# An antibody Fv against Yarrowia YALI0D01375p

The starting design was an antibody Fv that sat on loops and strands of the Yarrowia protein YALI0D01375p. All structures and binding changes described here were computed, not observed in an experiment.

Target, possibly a single domain: MCGPSRNSMGNVVCQIHSLPETQARLPNMSIHMDKKSLSYKVEPSLFSKPLCFEIMTSGDLSLDHSKHSTLHTFLLPVSNSGTGVLVSEVDPTTVVGRGGRLKWGDEVLGDGVIGWN

Starting design: VH: EVQLQESGPSLVKPSQTLSLTCSVTGDSVTRNEWSWIRKFPGNKLEYMGYILSFGLTLYHPSLKSRISITRDTSKNQHYLQLSSVTTEDTATYYCANGNGDYWGEGTLVTVSA VL: DIVLTQSPATLSVTPGDSVSLSCRASQSVYKYLHWYQQKSHESPRLLIKYATELVSGIPSRFSGSGSGTDFTLSINSVETEDFGMYFCQQNLMSPDTFGGGTKLEIK

Structure prediction before any mutation:
């Protein structure tokens, strides 16, 4: 039976990449989760406005973003350092293989698939 | 400290493109987020869009098809272009930094035949 | 769009009075609510960020409170320089939106 890896490797990660149809390239961003927290690293760090990370029910990133059902939503606090940590009680094993997307309001900036770290 | 100044025409004819410049002193256009805001007659403020520190632009959904925000690092300026204007685009236009600490003086643009 | 409703539309006071200005959001904006002052012929000036944080250089007679949907800007002992327009603004959701403003005027 496949389950989470060892204790030290029970975390999941979502690497956020620019959508193909965007006019601008989104820098490398990563979202990490364990049973207690969600942490994020966004480069470069100069966001003045909060972003939203959503976990979608489907992992099929080829679907139109307007047609995805949202399973979880996280508000990412503004950070001058480009990193932050939130409390999360979402079990990482329930979201591996699902899609994640980074939003500003209704604008989807990028997405990725949630995988084991 | 950081200072912002808008410049451009005060009168634009309908169907033309409105072009404004924001000149920045005391900071680099590549190290901050920059935005455009407009104030309509009747004191209604609208956030038009901005350009992020890494070059990504984000626009108000209602303006998305006709707005462009760009920057020129050699001149330390950023720009607003709004195409196909109508009289409903008559407003005072401001540039500001992303967190709203610094605003330009504003420039009134009238769209009239 | 998140609608911000400010009340009252006009508030007439005598210098020395203490006042409270209200801003109500159509849905929760958490703490992502900011207050601006705009005097005649001037640009907006940021007073309070993130509902409660006083901006550096703003007099301590200004304070902000609230979270979620109900927010208040308080001015303790209004001074003559405080008369003008006050706007709230949210930046949680696109598009960023402003309230309609409260005019603080001399009685």
């Amino acid at each position: 039976m496949c389950g989470p890896s060892r204790n030290s490797m029970g975390n999941v990660v979502c690497q956020i990449h620019s959508l193909p149809e965007t006019q601008a390239r989104l820098p490398n961003m990563s979202i990490h989760m364990d049973k207690k927290s969600l942490s994020y690293k966004v480069e470069p760090s100069l966001f003045s406005k909060p972003l939203c990370f959503e976990i979608m029910t489907s992992g099929d990133l080829s679907l139109d973003h307007s047609k995805h059902s949202t399973l979880h939503t996280f508000l990412l606090p503004v950070s001058n350092s480009g990193t932050g940590v939130l409390v999360s009680e979402v079990d990482p094993t329930t979201v591996v293989g699902r899609g994640g997307r980074l939003k500003w309001g209704d604008e989807v900036l990028g997405d990725g698939v949630i995988g084991w770290n | 400290e950081v200072q912002l100044q808008e410049s451009g025409p005060s009168l634009v004819k309908p169907s033309q493109t409105l072009s404004l410049t924001c000149s920045v002193t005391g900071d680099s256009v590549t190290r901050n987020e920059w935005s455009w805001i407009r104030k309509f007659p009747g004191n209604k403020l609208e956030y038009m869009g901005y350009i992020l520190s890494f070059g990504l632009t984000l626009y108000h959904p209602s303006l998305k098809s006709r707005i462009s925000i760009t920057r020129d690092t050699s001149k330390n300026q950023h720009y607003l272009q709004l195409s196909s204007v109508t009289t409903e685009d008559t407003a005072t236009y401001y540039c500001a930094n992303g967190n709203g600490d610094y605003w330009g003086e504003g420039t009134l643009v009238t769209v009239s035949a | 769009d998140i609608v911000l409703t400010q009340s009252p539309a006009t508030l007439s006071v005598t210098p020395g009075d203490s006042v409270s200005l209200s801003c109500r959001a159509s849905q929760s904006v958490y703490k992502y609510l900011h207050w601006y002052q705009q005097k005649s012929h001037e640009s907006p000036r940021l007073l309070i960020k993130y509902a409660t944080e006083l901006v550096s250089g703003i007099p301590s007679r200004f304070s902000g409170s609230g979270s979620g949907t109900d927010f208040t800007l308080s001015i303790n002992s209004v001074e003559t320089e405080d008369f003008g327009m006050y706007f709230c603004q949210q930046n949680l959701m696109s598009p960023d939106t402003f309230g309609g403003g409260t005019k603080l005027e001399i009685k």

H: and L: mark the binder's heavy and light chains, each numbered sequentially; unprefixed residues are the target's.

H:Glu33 hydrogen-bonded to Ser48 and, with H:Leu52 and H:Phe54, lay against Phe47. H:Tyr50 and H:Leu58 met Trp104. L:Tyr30, L:Tyr32 and L:Leu92 gathered around Leu75. Salt bridges joined L:Asp96 to Lys49 and the framework residue H:Lys64 to Glu107. Each step mutated the running best, initially this design, and only improvements were carried forward.

Step 1. Changing H:Glu33 to Leu and L:Tyr32 to Trp was predicted to leave the target held about equally tightly. In a shifted pose, H:Leu33 met Ser45 and Trp104 but lacked the glutamate's hydrogen bonds to Ser48, while L:Trp32 kept Pro50 and traded Leu75 for Lys49. New contacts, including a hydrogen bond from H:Ser53 to Ser45, may have offset the losses. Neither mutation was kept.

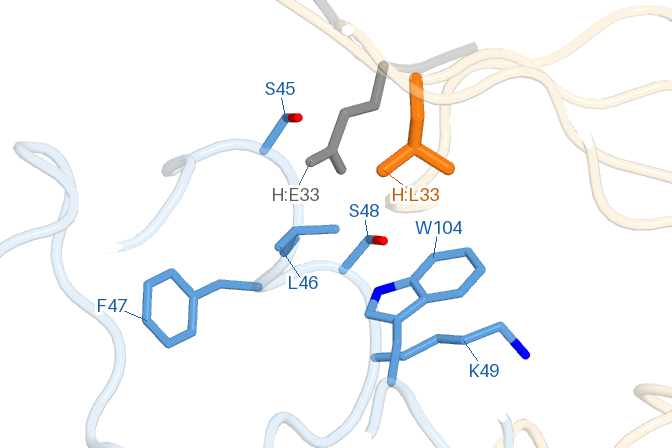
H:Glu33 to Leu near Ser45, Ser48 and Trp104, with the old side chain gray, the new one orange and target residues blue. These views use one predicted model apiece and draw its polar contacts as dashes; the text counts only contacts that most of the models share.

Step 2. The variant with H:Arg31 to Val and H:Phe54 to Leu looked, in the model, like neither a better nor a worse binder than the running best. H:Val31 lost a faint contact with Leu46, and H:Leu54 left Phe47, only grazing Arg25, Leu26 and Leu46. New hydrogen bonds, from H:Asn32 to the Ser45 backbone and H:Glu33 to Trp104, perhaps compensated. The starting design stayed.

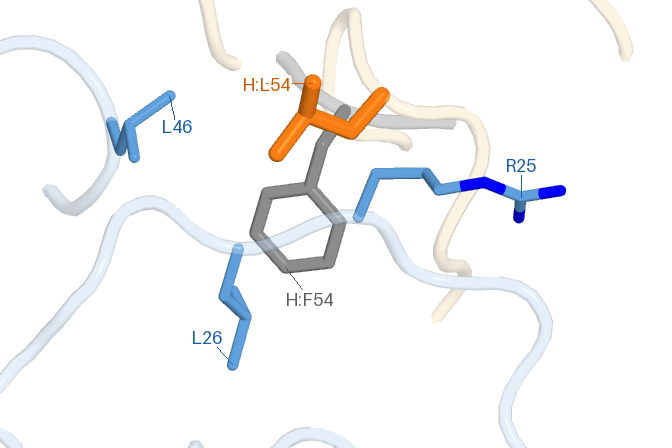
H:Phe54 to Leu near Arg25, Leu26 and Leu46, with the old binder overlaid on the new pose.

Step 3. With H:Leu56 to Tyr and H:Thr57 to Tyr in place, the binder was predicted to fall far short of the running best. H:Leu56 had only brushed Leu109, and H:Thr57 had made no lasting contact. The variant could not be placed reliably; two adjacent aromatic rings may have crowded CDR-H2.

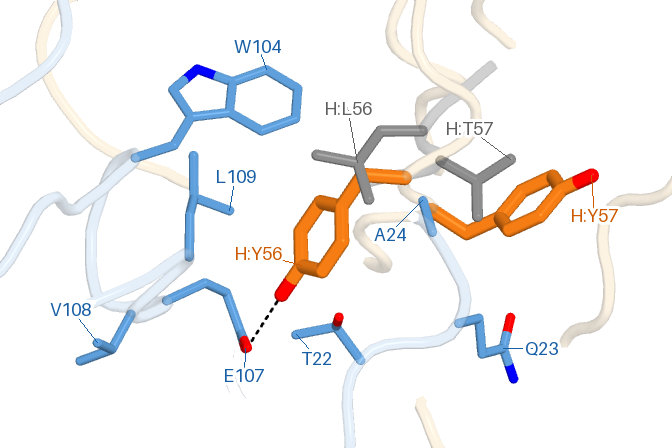
H:Leu56 to Tyr and H:Thr57 to Tyr near Trp104, Glu107 and Leu109.

Step 4. Were L:Tyr32 to His and L:Leu92 to Ile adopted, the predicted hold on the target would be much weaker. Both original residues had rested on Leu75, and the tyrosine also on Pro50. No dependable pose emerged, but a smaller ring and a differently branched side chain could have loosened this nonpolar patch.

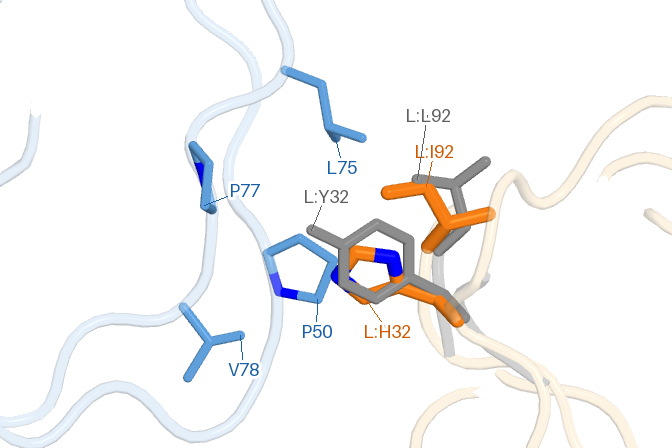
L:Tyr32 to His and L:Leu92 to Ile, overlaid on the earlier pose near Pro50 and Leu75.

Step 5. The variant with H:Leu52 to Gln and H:Leu58 to Phe was modelled as a far worse binder than the running best. The leucines had covered Phe47 and Trp104 respectively. The new arrangement was uncertain, though a polar amide plausibly suited Phe47 poorly, and a rigid ring may not have fitted beside Trp104.

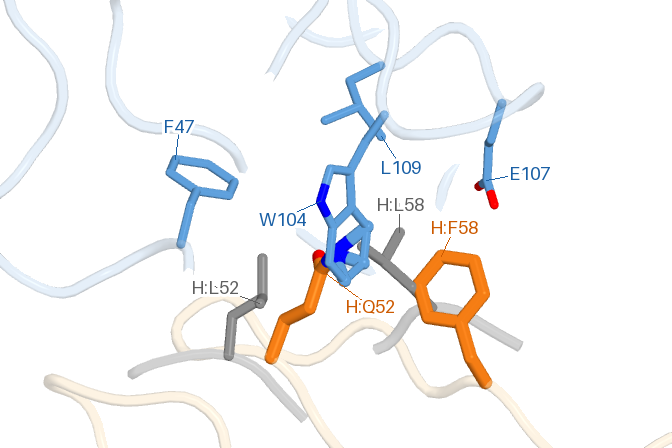
H:Leu52 to Gln and H:Leu58 to Phe near Phe47 and Trp104.

Step 6. With L:Tyr32 to Val and L:Asp96 to Phe, the binder was expected to underperform the running best badly. The mutations removed the ring lying on Pro50 and Leu75 and the charge paired with Lys49. Either loss could have mattered, and there was no trustworthy pose to examine.

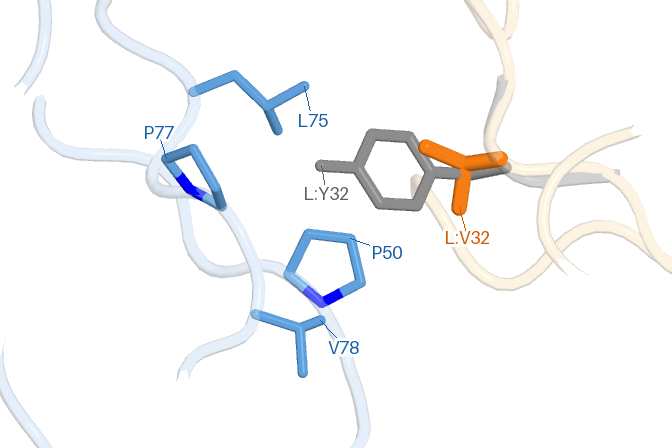
L:Tyr32 to Val, overlaid on the earlier pose near Pro50 and Leu75.

Step 7. Adopting H:Phe54 to Ala and H:Leu58 to Asn was predicted to weaken the hold greatly. The binder found no clear position, possibly because a methyl group and a polar amide offered too little nonpolar surface where the original residues had met Phe47 and Trp104.

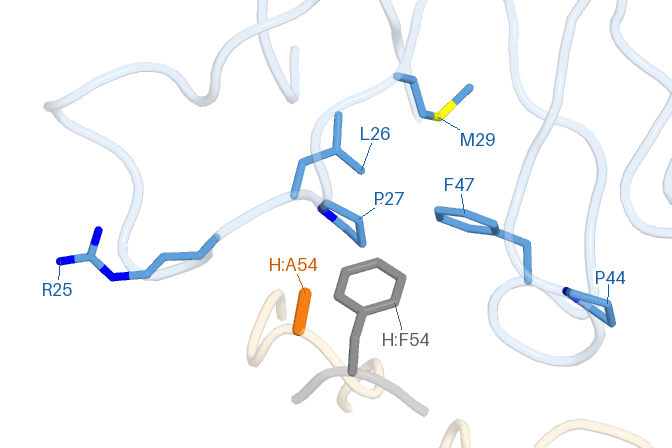
H:Phe54 to Ala near Leu26, Pro27 and Phe47.

Step 8. The variant with H:Phe54 to Thr and H:Leu58 to Val looked, by computation, like a much poorer binder than the running best. Its placement was unresolved. These shorter side chains branch close to the backbone and may have failed to reach Phe47 and Trp104.

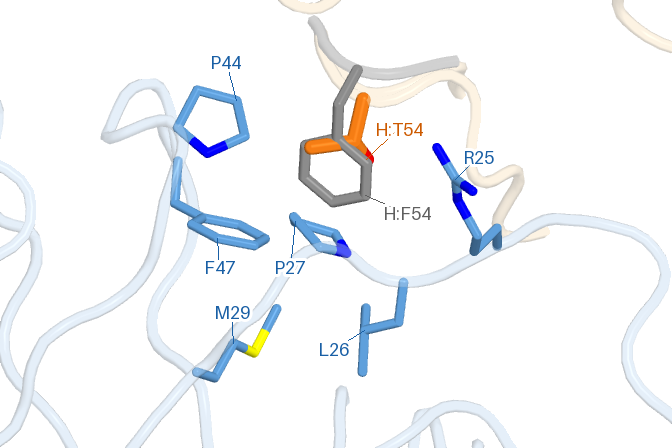
H:Phe54 to Thr, overlaid on the earlier pose near Leu26, Pro27 and Phe47.

Step 9. With H:Tyr50 to Leu and L:Asp96 to Tyr in place, predicted binding dropped far below that of the running best. H:Tyr50 had lain against Lys49 and Trp104, while L:Asp96 had balanced the lysine's charge. No convincing pose remained, perhaps because Lys49 lost both its aromatic neighbor and its acidic partner.

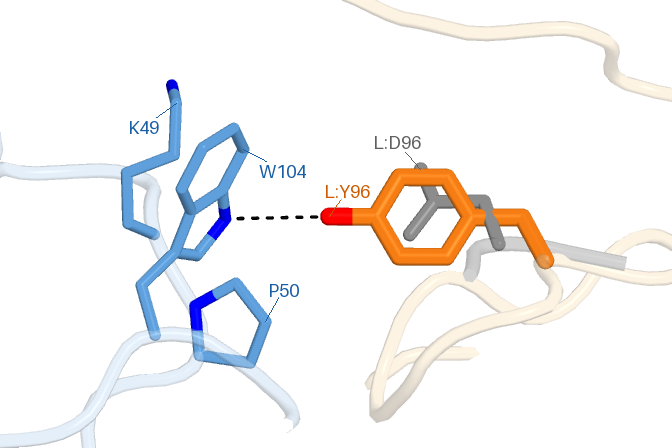
L:Asp96 to Tyr near Lys49, Pro50 and Trp104.

Step 10. Had H:Leu56 to Ile and L:Tyr32 to Lys been adopted, the modelled grip would have been far weaker. H:Leu56 had barely reached Leu109, so replacing the ring on Pro50 and Leu75 with a flexible, charged chain seemed the likelier cause. Neither mutation was tested alone, however, and the pose was unreliable.

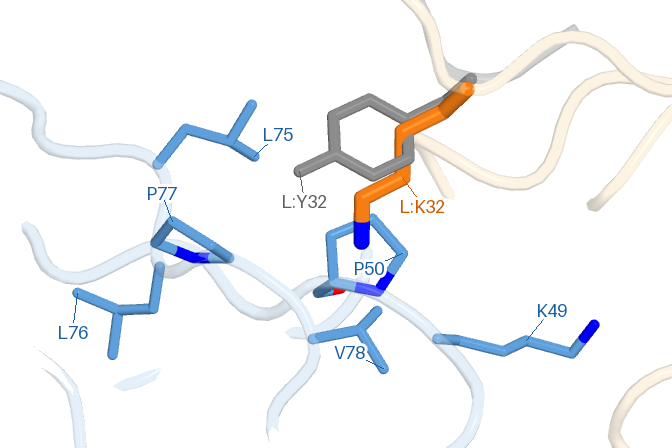
L:Tyr32 to Lys, overlaid on the earlier pose near Lys49, Pro50 and Leu75.

Step 11. The variant with H:Ser53 to Asn and H:Phe54 to Tyr was predicted to be a far worse binder than the running best. H:Ser53 had skimmed Leu46, and H:Phe54 had leaned on Phe47. With no settled pose, the contacts did not explain why such modest changes cost so much.

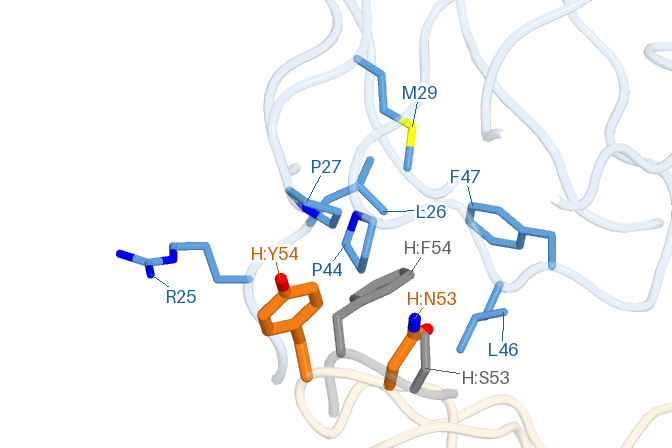
H:Ser53 to Asn and H:Phe54 to Tyr, overlaid on the earlier pose near Leu46 and Phe47.

Step 12. With L:Tyr50 to Met and L:Leu92 to Ser, the binder appeared in the model to underperform the running best. L:Met50 lost light contacts with Ser48 and Val78, and L:Ser92 left Leu75, merely brushing Asp106. The pose shifted, and L:Tyr30 and L:Tyr32 also came off Leu75, suggesting that a small polar residue could not sustain that cluster. The starting design remained the running best.

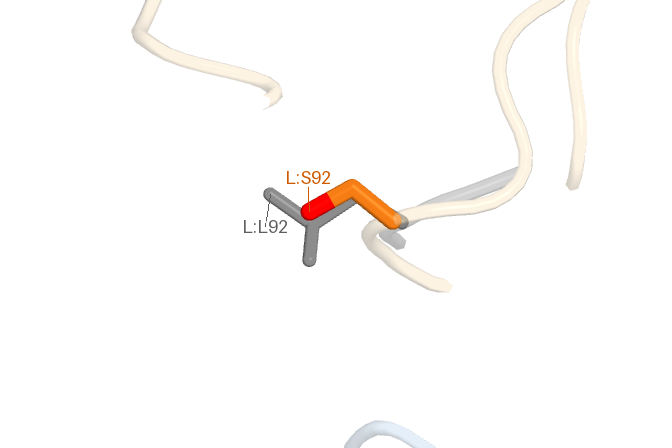
L:Leu92 to Ser, with the old binder overlaid on the new pose and no target residue near enough to draw.

Step 13. Changing H:Ser53 to Asp and L:Ser94 to Thr was predicted to tighten the hold on the target. H:Asp53 gave up the serine's slight contact with Leu46, while L:Thr94, larger by a methyl group, met Asp106 instead of Gly105. Elsewhere H:Phe54 left Phe47, but H:Asn32 reached Leu46, H:Leu58 reached Gly105, and L:Tyr50 hydrogen-bonded to the Ser48 backbone. The benefit may have come from these scattered adjustments, and neither mutation could be credited alone. Both entered the running best.

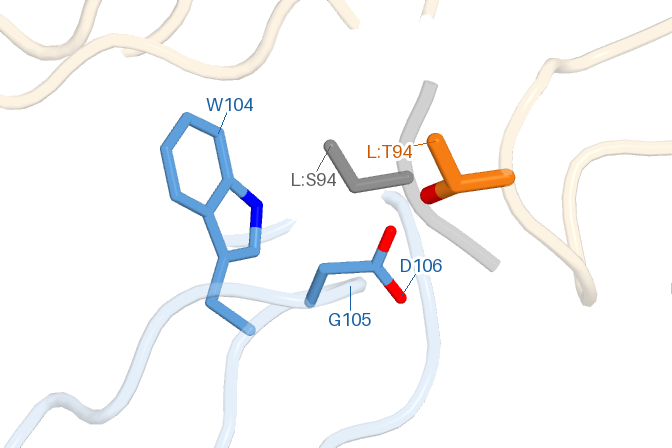
L:Ser94 to Thr near Trp104, Gly105 and Asp106.

Step 14. The variant with H:Leu56 to Lys and H:Asn99 to Gly was modelled as a better binder than the running best. H:Leu56 had by then come to rest on Trp104. The lysine kept that contact and added a salt bridge with Glu107 and a hydrogen bond to the Val108 backbone. Its hydrocarbon stem and charged tip probably suited this aromatic and acidic surface. H:Gly99 grazed Ser48 as the asparagine had, though it may have helped indirectly, and L:Tyr32 gained Val78. Both mutations were carried forward.

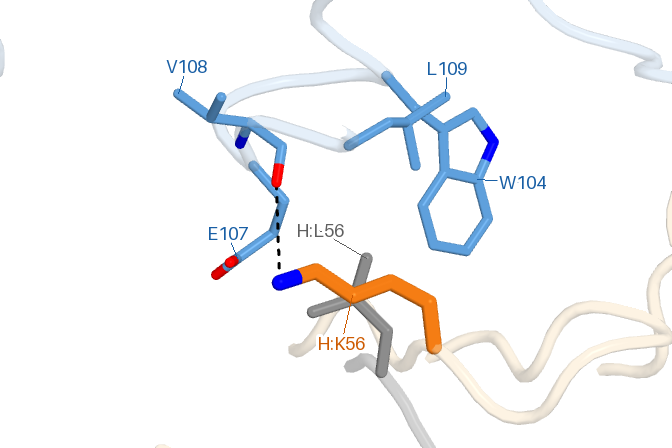
H:Leu56 to Lys near Trp104, Glu107 and Val108.

Step 15. With H:Phe54 to Arg and H:Gly99 to Asp in place, the binder was predicted to trail the running best by a wide margin. H:Phe54 had been lying on Ala24, Leu26 and Pro27, and H:Gly99 just within reach of Ser48. The variant had no reliable pose; charges may have been unwelcome on that nonpolar patch or beside the serine.

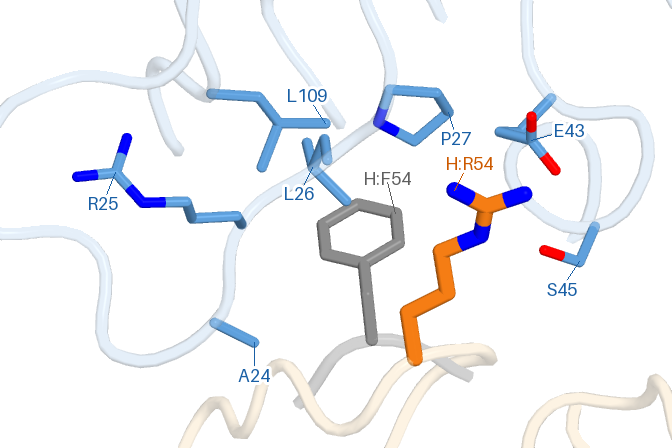
H:Phe54 to Arg near Ala24, Arg25, Leu26 and Pro27.

Step 16. Were H:Val29 to Ile and H:Leu52 to Phe adopted, the computed hold would be far weaker. Neither H:Val29 nor H:Ile29 engaged the target steadily. H:Phe52 kept Phe47 and Trp104 and added Leu46, and H:Phe54 gained Thr22 and Arg25, while L:Thr94 lost Asp106. The contacts did not explain so large a drop, although the added bulk may have strained the loops.

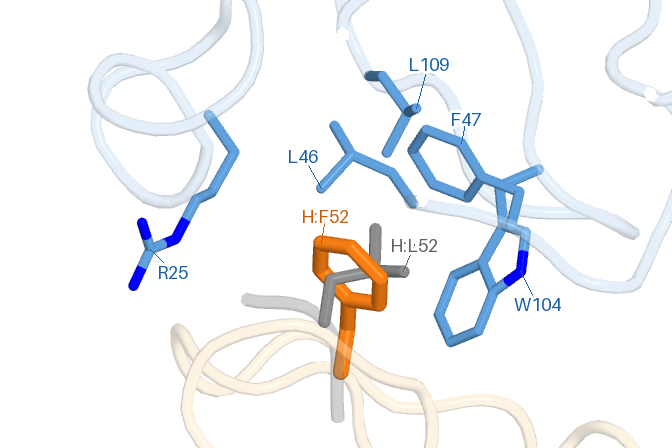
H:Leu52 to Phe near Leu46, Phe47 and Trp104.

Step 17. The variant with H:Asp53 to Ala and H:Thr57 to Pro looked, in the prediction, like a much worse binder than the running best. H:Ala53 gained Leu46, and H:Phe54 gained Arg25 and Phe47, but H:Pro57 lost faint contacts with Trp104 and Glu107. H:Tyr50 also left Lys49, H:Leu52 left Phe47, and H:Lys56 left Trp104. Proline restricts the backbone and may have distorted CDR-H2. Neither mutation was kept.

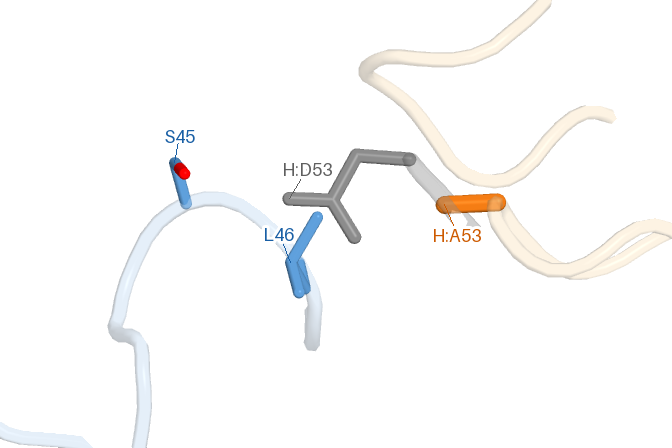
H:Asp53 to Ala near Ser45 and Leu46.

The overall best was the design from step 14, carrying H:Ser53 to Asp, H:Leu56 to Lys, H:Asn99 to Gly and L:Ser94 to Thr. It was predicted to bind far better than the start, with moderate confidence in its modelled interface.

Final design: VH: EVQLQESGPSLVKPSQTLSLTCSVTGDSVTRNEWSWIRKFPGNKLEYMGYILDFGKTLYHPSLKSRISITRDTSKNQHYLQLSSVTTEDTATYYCANGGGDYWGEGTLVTVSA VL: DIVLTQSPATLSVTPGDSVSLSCRASQSVYKYLHWYQQKSHESPRLLIKYATELVSGIPSRFSGSGSGTDFTLSINSVETEDFGMYFCQQNLMTPDTFGGGTKLEIK

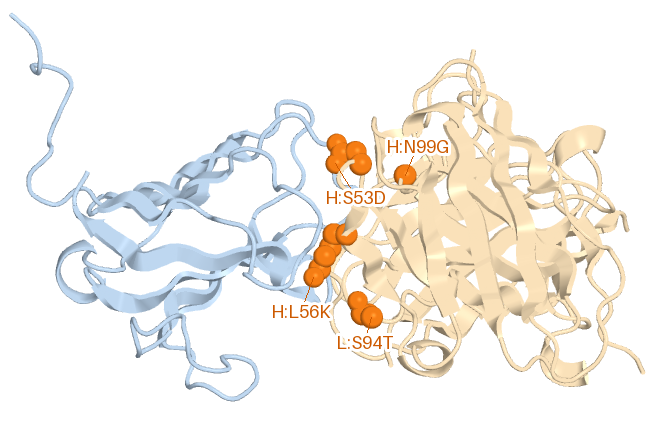
The final complex, with the target pale blue, the binder pale orange and the mutated side chains as orange spheres.

The predictions favored polar partners for Ser48, Lys49 and Glu107: H:Glu33 hydrogen-bonding to the serine, acidic L:Asp96 and aromatic H:Tyr50 around the lysine, and basic H:Lys56 and H:Lys64 at the glutamate. Around these they favored closely fitted nonpolar contacts, with medium-sized H:Leu52 and H:Leu58 over Phe47 and Trp104, a sizeable hydrophobic residue at H:54, and a large aromatic at L:32 beside L:Leu92 on the Pro50, Leu75 and Val78 patch. Since mutations came in pairs, these individual preferences were inferences. The predictions disfavored variants that made those nonpolar contacts much smaller or more polar, removed the charge facing Lys49, or put extra aromatic rings or a proline into CDR-H2.